Engineer: The target is gamma-L-glutamyl-butirosin B gamma-glutamyl cyclotransferase from Planctomycetaceae: MFMNKRLPLFVFGTLRRGEVNHHYLAGRYERMIPATLAEYAVVDELMIDRVPGEKVSGELYFLRTDIYDDTMRHCDDLEEIPPGEIKGEWYERREVVVDTAEGEVTAWAYVAPD

The starting minibinder is: LEELIERYYRIVNNPDAPIESLIRAQVFIPARLARLSGGRVSEAQIERLRSLGARAVDARRRGDFDEVKRLEREFMRALARAR

Structure prediction before any mutation:
Amino acid sequence: MFMNKRLPLFVFGTLRRGEVNHHYLAGRYERMIPATLAEYAVVDELMIDRVPGEKVSGELYFLRTDIYDDTMRHCDDLEEIPPGEIKGEWYERREVVVDTAEGEVTAWAYVAPD
Amino acid sequence: LEELIERYYRIVNNPDAPIESLIRAQVFIPARLARLSGGRVSEAQIERLRSLGARAVDARRRGDFDEVKRLEREFMRALARAR
Repeated sequence: MFMNKRLPLFVFGTLRRGEVNHHYLAGRYERMIPATLAEYAVVDELMIDRVPGEKVSGELYFLRTDIYDDTMRHCDDLEEIPPGEIKGEWYERREVVVDTAEGEVTAWAYVAPD
Repeated sequence: LEELIERYYRIVNNPDAPIESLIRAQVFIPARLARLSGGRVSEAQIERLRSLGARAVDARRRGDFDEVKRLEREFMRALARAR
């Protein structure tokens, strides 16, 4: 089993604070900051994909280290990505660079598959 | 769009499918149709599809599987008319 990088998680939709699936993250992160993912746009309401010149506003979550893998497993389950995989039926979990007030941060995001 | 429609059919006919699969199919299909149609499909037709989808998710949450299948048939008929 290869260890996944323990990057923060960028979310734009139902995982955000105040959204229906936020309970997957509530109590499981150390801090959250606003973030923007450049060169992506929301498509078809629940997906983001590469669109030159566009950007997606979202939230960057720095997950609790002691339960990081468990938290990510649950988020992958929500996004229907099988255990040990990076791609599922609907999404790919991809390393992206997001912009924050603290600078650029490399993060995981659930995006349209290549 | 055709692959989404095929997935939707399989999800509706699989009682073990996660509810998130149904939600995604019901959201993606009307959104994709609206985007691909270039305005040929009316907003009312898109809203009917969205309404049928949302009602099917509600029925699935209640365990009303007869209602889910009825709403799926209505969704497919509305989709055929819009295309």

Analyst: Every structure and outcome here comes from computational prediction, with nothing measured in an experiment.

Engineer: The first mutant combines E20Y and R24K in binder helix 2 with R60W in helix 3. E20 rests against target L78, and R60 has no lasting contact. R24 hydrogen-bonds to the target's L78 backbone, forms salt bridges with E79 and E80, and touches W90 and Y91. What happens?

Analyst: The combination is predicted to boost binding and becomes the working design. Y20 lies against target L78 and E79 and hydrogen-bonds to E79. K24 keeps the arginine's partners except Y91, and W60 reaches target T14 and V20. The new rings probably bury more surface, though this mutant cannot separate the three changes.

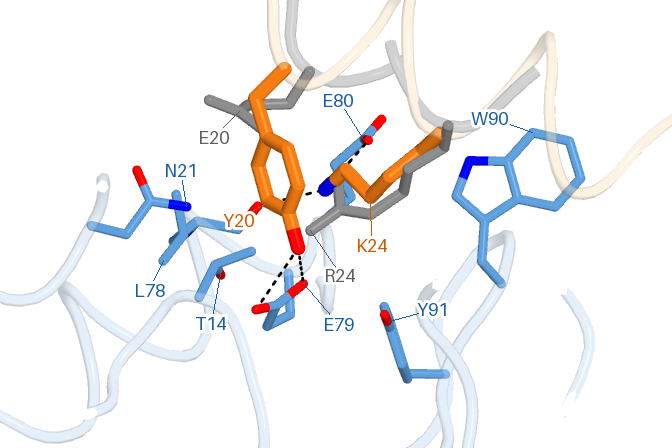
R24K and E20Y, with old side chains gray, new ones orange, and target residues including L78, E79, E80 and W90 blue. These views use one predicted model apiece and draw its polar contacts as dashes; the text goes by what most predictions agree on, which may be fewer bonds.

Engineer: What about R61K in helix 3? The arginine forms a salt bridge with target E19.

Analyst: Predicted binding is about the same, so R61 stays. Lysine only grazes target E19 and V20, which suggests the bridge contributes little.

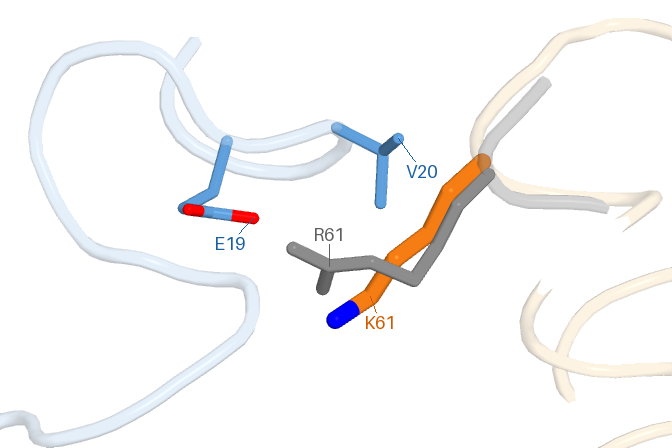
R61K beside target E19 and V20.

Engineer: Binder A54, also in helix 3, touches target E45. How does A54R fare?

Analyst: It makes no clear difference to modelled binding and is set aside. Arginine still touches E45 but forms no salt bridge despite the opposite charges, while binder V27 loses contact with that glutamate.

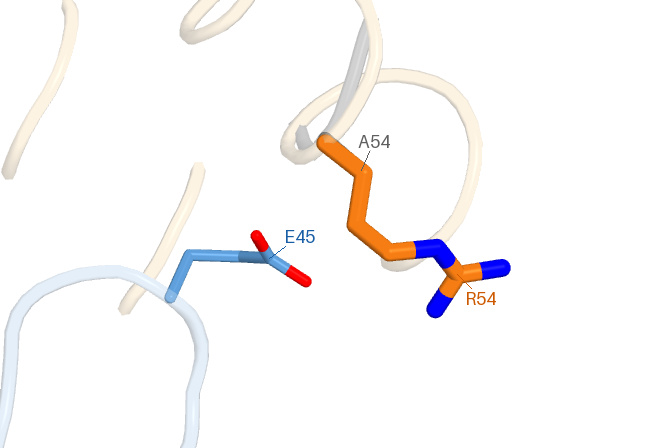
A54R beside target E45.

Engineer: And R61Y, putting a ring in place of the arginine that pairs with target E19?

Analyst: Binding is expected to hold level, and R61 remains. Tyrosine gives up the salt bridge and leans on target V20, possibly an even trade.

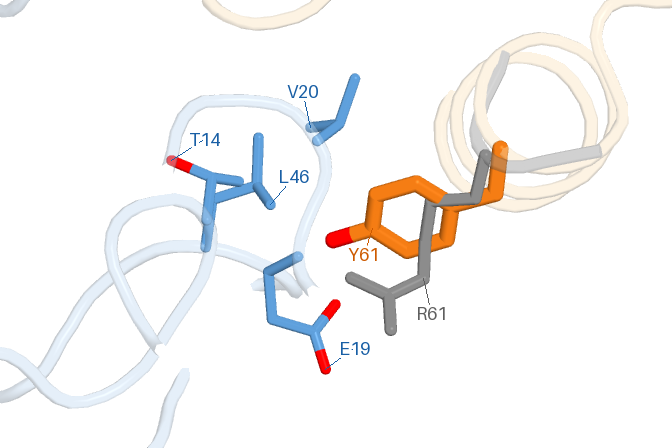
R61Y with target T14, E19, V20 and L46.

Engineer: L36E changes a helix 2 leucine that has no regular partner on the target. What follows?

Analyst: It is predicted to boost binding and joins the working design. E36 has no regular partner either, and binder V27 loses its contact with target D44, so the contacts do not explain the gain.

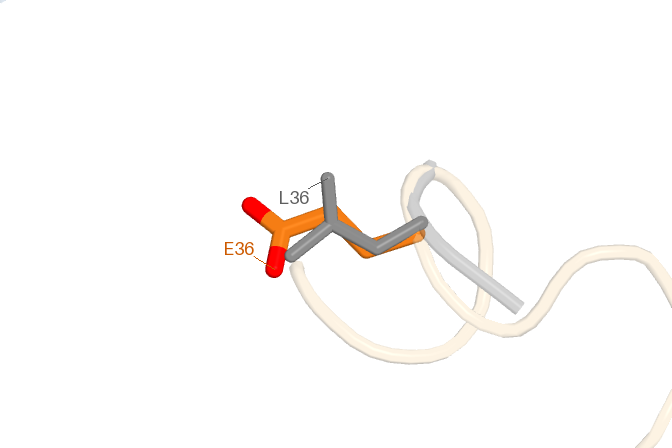
L36E, with no target residue close enough to draw.

Engineer: Next come R7Q, Y20H and A54L together. R7, in helix 1, forms a salt bridge with target E89. Y20 touches target L78 and hydrogen-bonds to E79, and A54 meets target E45.

Analyst: This mutant is predicted to diminish binding greatly, and none of it is kept. Q7 touches target E89 and W90 without a salt bridge. H20 leaves target E79 and bonds to the L78 backbone, while L54 still meets E45. Binder K24 also loses its bridge to target E80. The lost polar interactions may be responsible, but no single change can be blamed from this mutant.

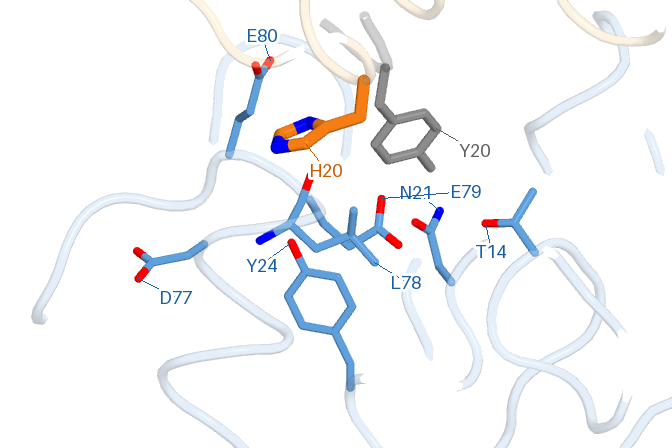
Y20H among target residues including D77, L78, E79 and E80.

Engineer: Y20E restores the starting residue where tyrosine contacts target L78 and E79. What does that do alone?

Analyst: The reversal is predicted to diminish binding sharply, so Y20 stays. Glutamate still touches L78 but loses E79, and binder K24 no longer bridges to target E80. Removing the ring and putting a negative charge near acidic residues probably both hurt.

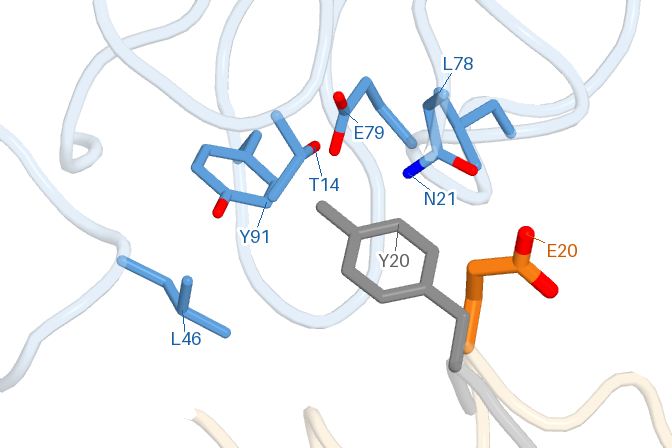
Y20E with target residues including N21, L78, E79 and Y91.

Engineer: How about Q26L in helix 2, where the glutamine makes no sustained contact with the target?

Analyst: The change is predicted to boost binding and is carried forward. L26 stays off the target too, but binder I29 now meets target W90, and binder V57 shifts from target L46 to E45. Leucine may stabilize the helix or adjust its seating, which would be an indirect effect.

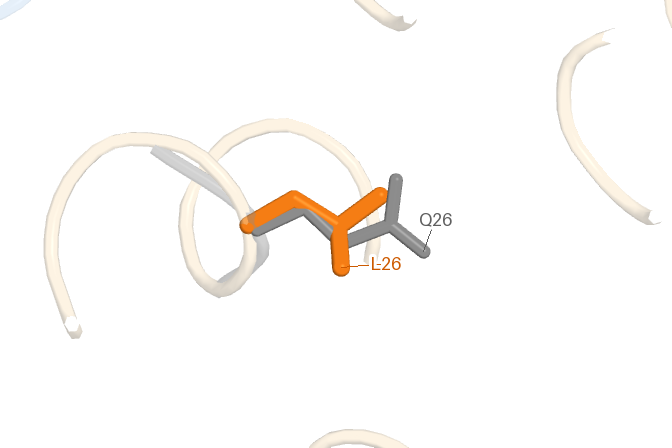
Q26L, with no target residue near enough to show.

Engineer: With L26 in place, A54 still touches target E45. What does A54R do now?

Analyst: Predicted binding is essentially unchanged, and alanine stays. The longer side chain again meets E45 without finding a new partner.

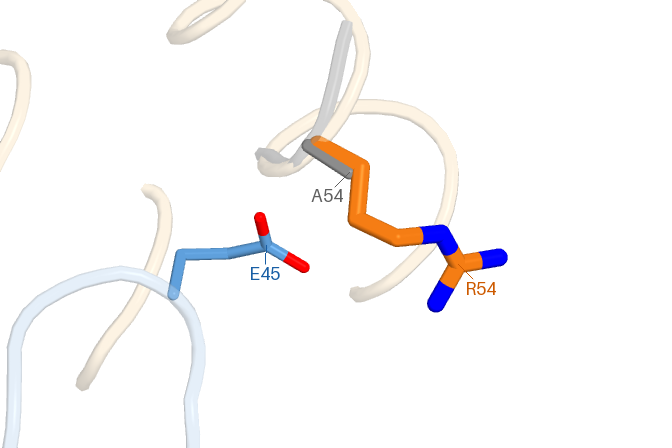
A54R next to target E45.

Engineer: And R61K in this working design, where the arginine only brushes target L46?

Analyst: Computed binding stays about level, so the change is dropped. Lysine has no persistent target contact, and there seems to be little to lose here.

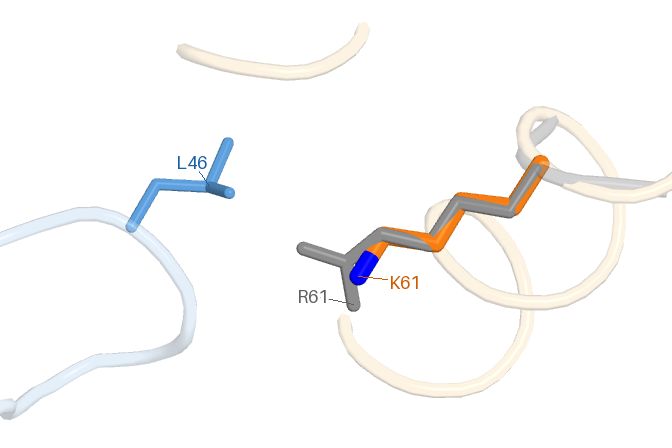
R61K near target L46.

Engineer: K24Y replaces the helix 2 lysine that bonds to the target's L78 backbone, bridges to E79 and E80, and touches W90. What is the result?

Analyst: It is predicted to diminish binding by a wide margin, and K24 is retained. Tyrosine touches target L46, E80, W90 and Y91 and hydrogen-bonds to E79 and the L78 backbone. However, the salt bridges disappear, and binder Y20 loses its hold on E79. Broader contact apparently cannot replace a positive charge in this acidic patch.

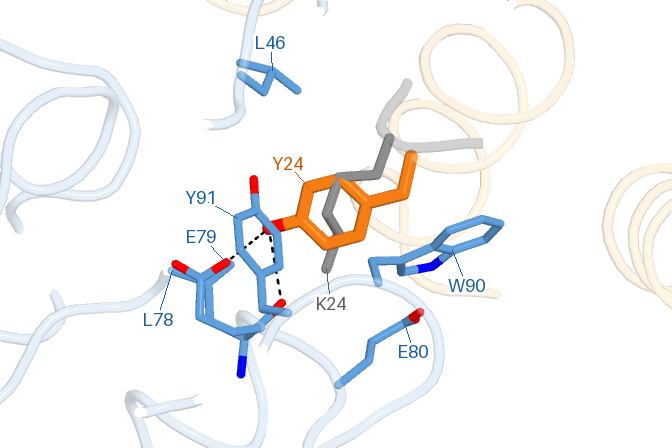
K24Y with target L46, L78, E79, E80, W90 and Y91.

Engineer: What about Y20H by itself, replacing the tyrosine that sits against target L78 and bonds to E79?

Analyst: That is predicted to diminish binding severely, so tyrosine stays. Histidine touches L78 and bonds to its backbone but loses E79, probably because it lacks the reach of tyrosine's hydroxyl. This change could account for the earlier triple mutant's loss, though that does not show R7Q or A54L to be harmless.

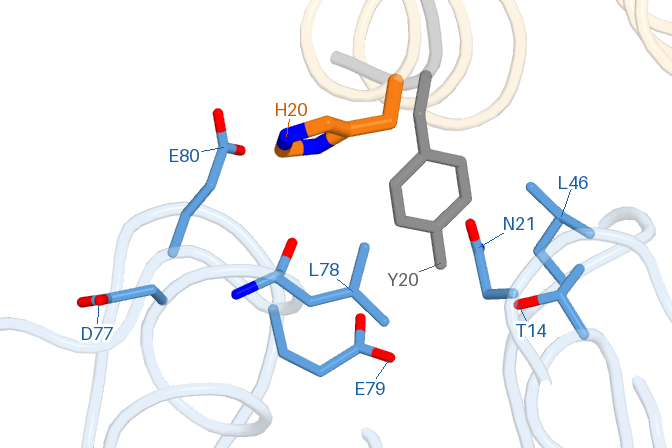
Y20H near target residues including D77, L78, E79 and E80.

Engineer: V57 in helix 3 rests against target E45. How does V57Y turn out?

Analyst: Expected binding hardly moves, and valine remains. Tyrosine covers target E45 and L46, and binder R61 regains its bridge to target E19, but binder A54 loses E45. The gains and the loss may cancel.

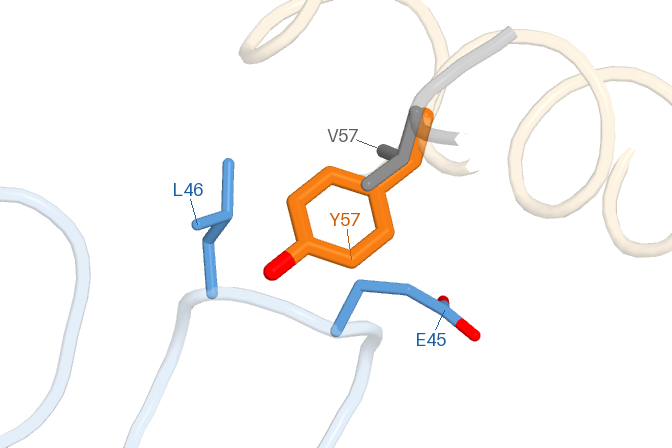
V57Y beside target E45 and L46.

Engineer: Another mutant combines binder changes Q45E and R61K in helix 3 with E72R in helix 4. Of the old residues, only R61 reaches the target, lightly touching L46.

Analyst: Together they leave predicted binding much as it is, and none is adopted. The new side chains make no consistent target contact, so these charges probably lie too far out to matter much.

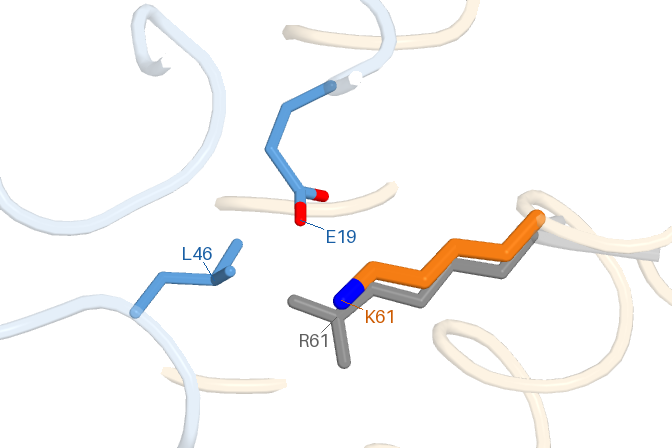
R61K with target E19 and L46.

Engineer: What if A34E in helix 2 accompanies A54R and R61K? A34 has no stable contact, A54 meets target E45, and R61 skims target L46.

Analyst: Modelled binding is comparable, so the working design stands. R54 still meets E45, while E34 and K61 have no lasting partners, consistent with a largely unaltered interface.

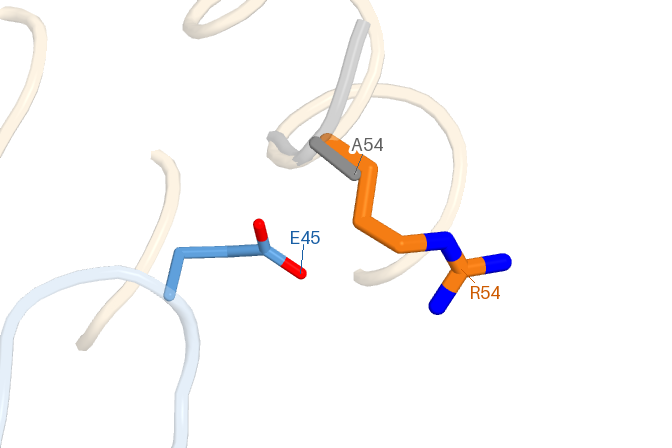
A54R alongside target E45.

Engineer: E43P puts proline into helix 3, replacing a glutamate that does not engage the target. Does it matter?

Analyst: No appreciable shift in binding is predicted, and E43 stays. Proline does not engage the target either. It often disrupts helices, but may be tolerated here because it sits near the start of one.

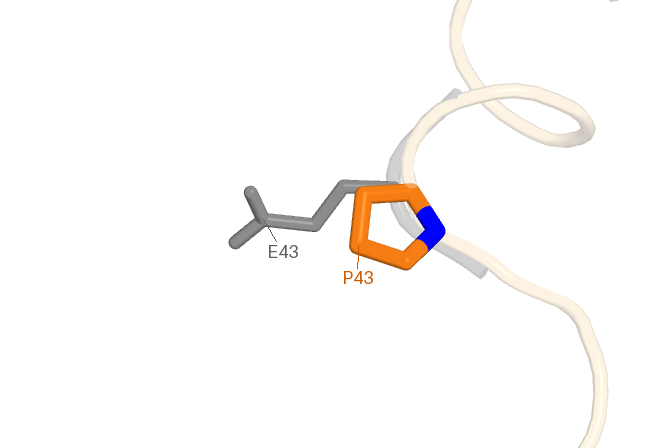
E43P, with no target residue within drawing range.

Engineer: A25 in helix 2 just grazes target W90. What does A25F do?

Analyst: It is predicted to diminish binding and is not kept. Phenylalanine lies against W90, and binder L4 gains contact with target E89 and W90, while binder V57 loses target E45. The bulky ring may shift how the binder sits, offsetting the added contact.

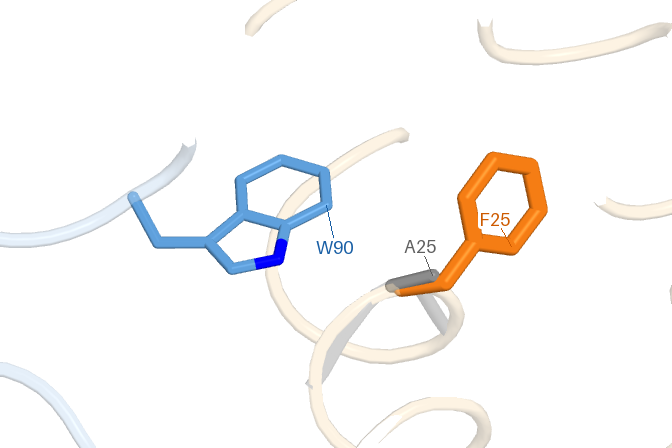
A25F beside target W90.

Engineer: And A25G, removing the methyl group that grazes target W90?

Analyst: This too is predicted to diminish binding, so A25 stays. Glycine still skims W90 and binder L4 again reaches target E89 and W90, but binder I29 loses W90. Glycine may loosen the helix. With both replacements faring worse, alanine seems to balance small size with helix stability.

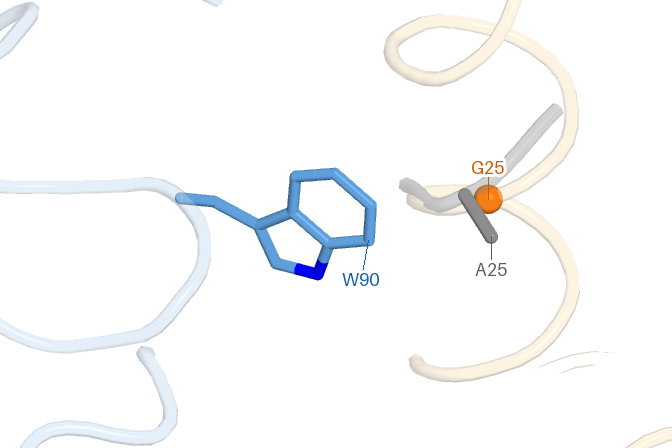
A25G next to target W90.

Engineer: Which design comes out best overall?

Analyst: The one carrying E20Y, R24K, Q26L, L36E and R60W. Together they are predicted to boost binding greatly over the start, with a confidently modelled interface. Its sequence is: LEELIERYYRIVNNPDAPIYSLIKALVFIPARLARESGGRVSEAQIERLRSLGARAVDAWRRGDFDEVKRLEREFMRALARAR

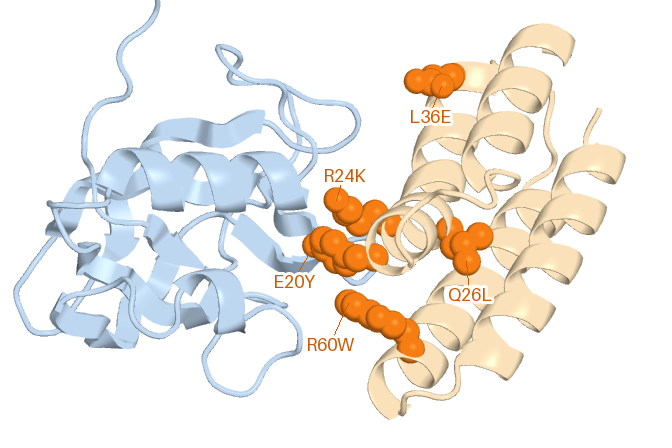
The whole final complex, with the target pale blue, the binder pale orange, and side chains that differ from the start as orange spheres.

Engineer: So what does this target want from a binder?

Analyst: The predictions most clearly favor tyrosine at binder position 20 and a positive side chain at 24, both facing the target's L78, E79 and E80 patch. Y20 supplies a ring and a hydrogen bond to E79, while K24 supplies salt bridges and a bond to the L78 backbone.

Further along helix 2, F28 sits among target D44, L46, M47, W90 and Y91, flanked by V27 against E45 and L46 and I29 against W90. Binder R7 and R32 pair with target E89, and W60 covers target T14 and V20. These suggest a hydrophobic center with positive charges beside it, although none of those positions is changed alone. L26 and E36 are favored without contacting the target.

The predictions argue against glutamate or histidine at 20, trading the charge at 24 for tyrosine, and replacing the small alanine at 25 with phenylalanine or glycine. Arginine at 54, tyrosine at 57, and lysine or tyrosine at 61 are tolerated but offer no predicted gain.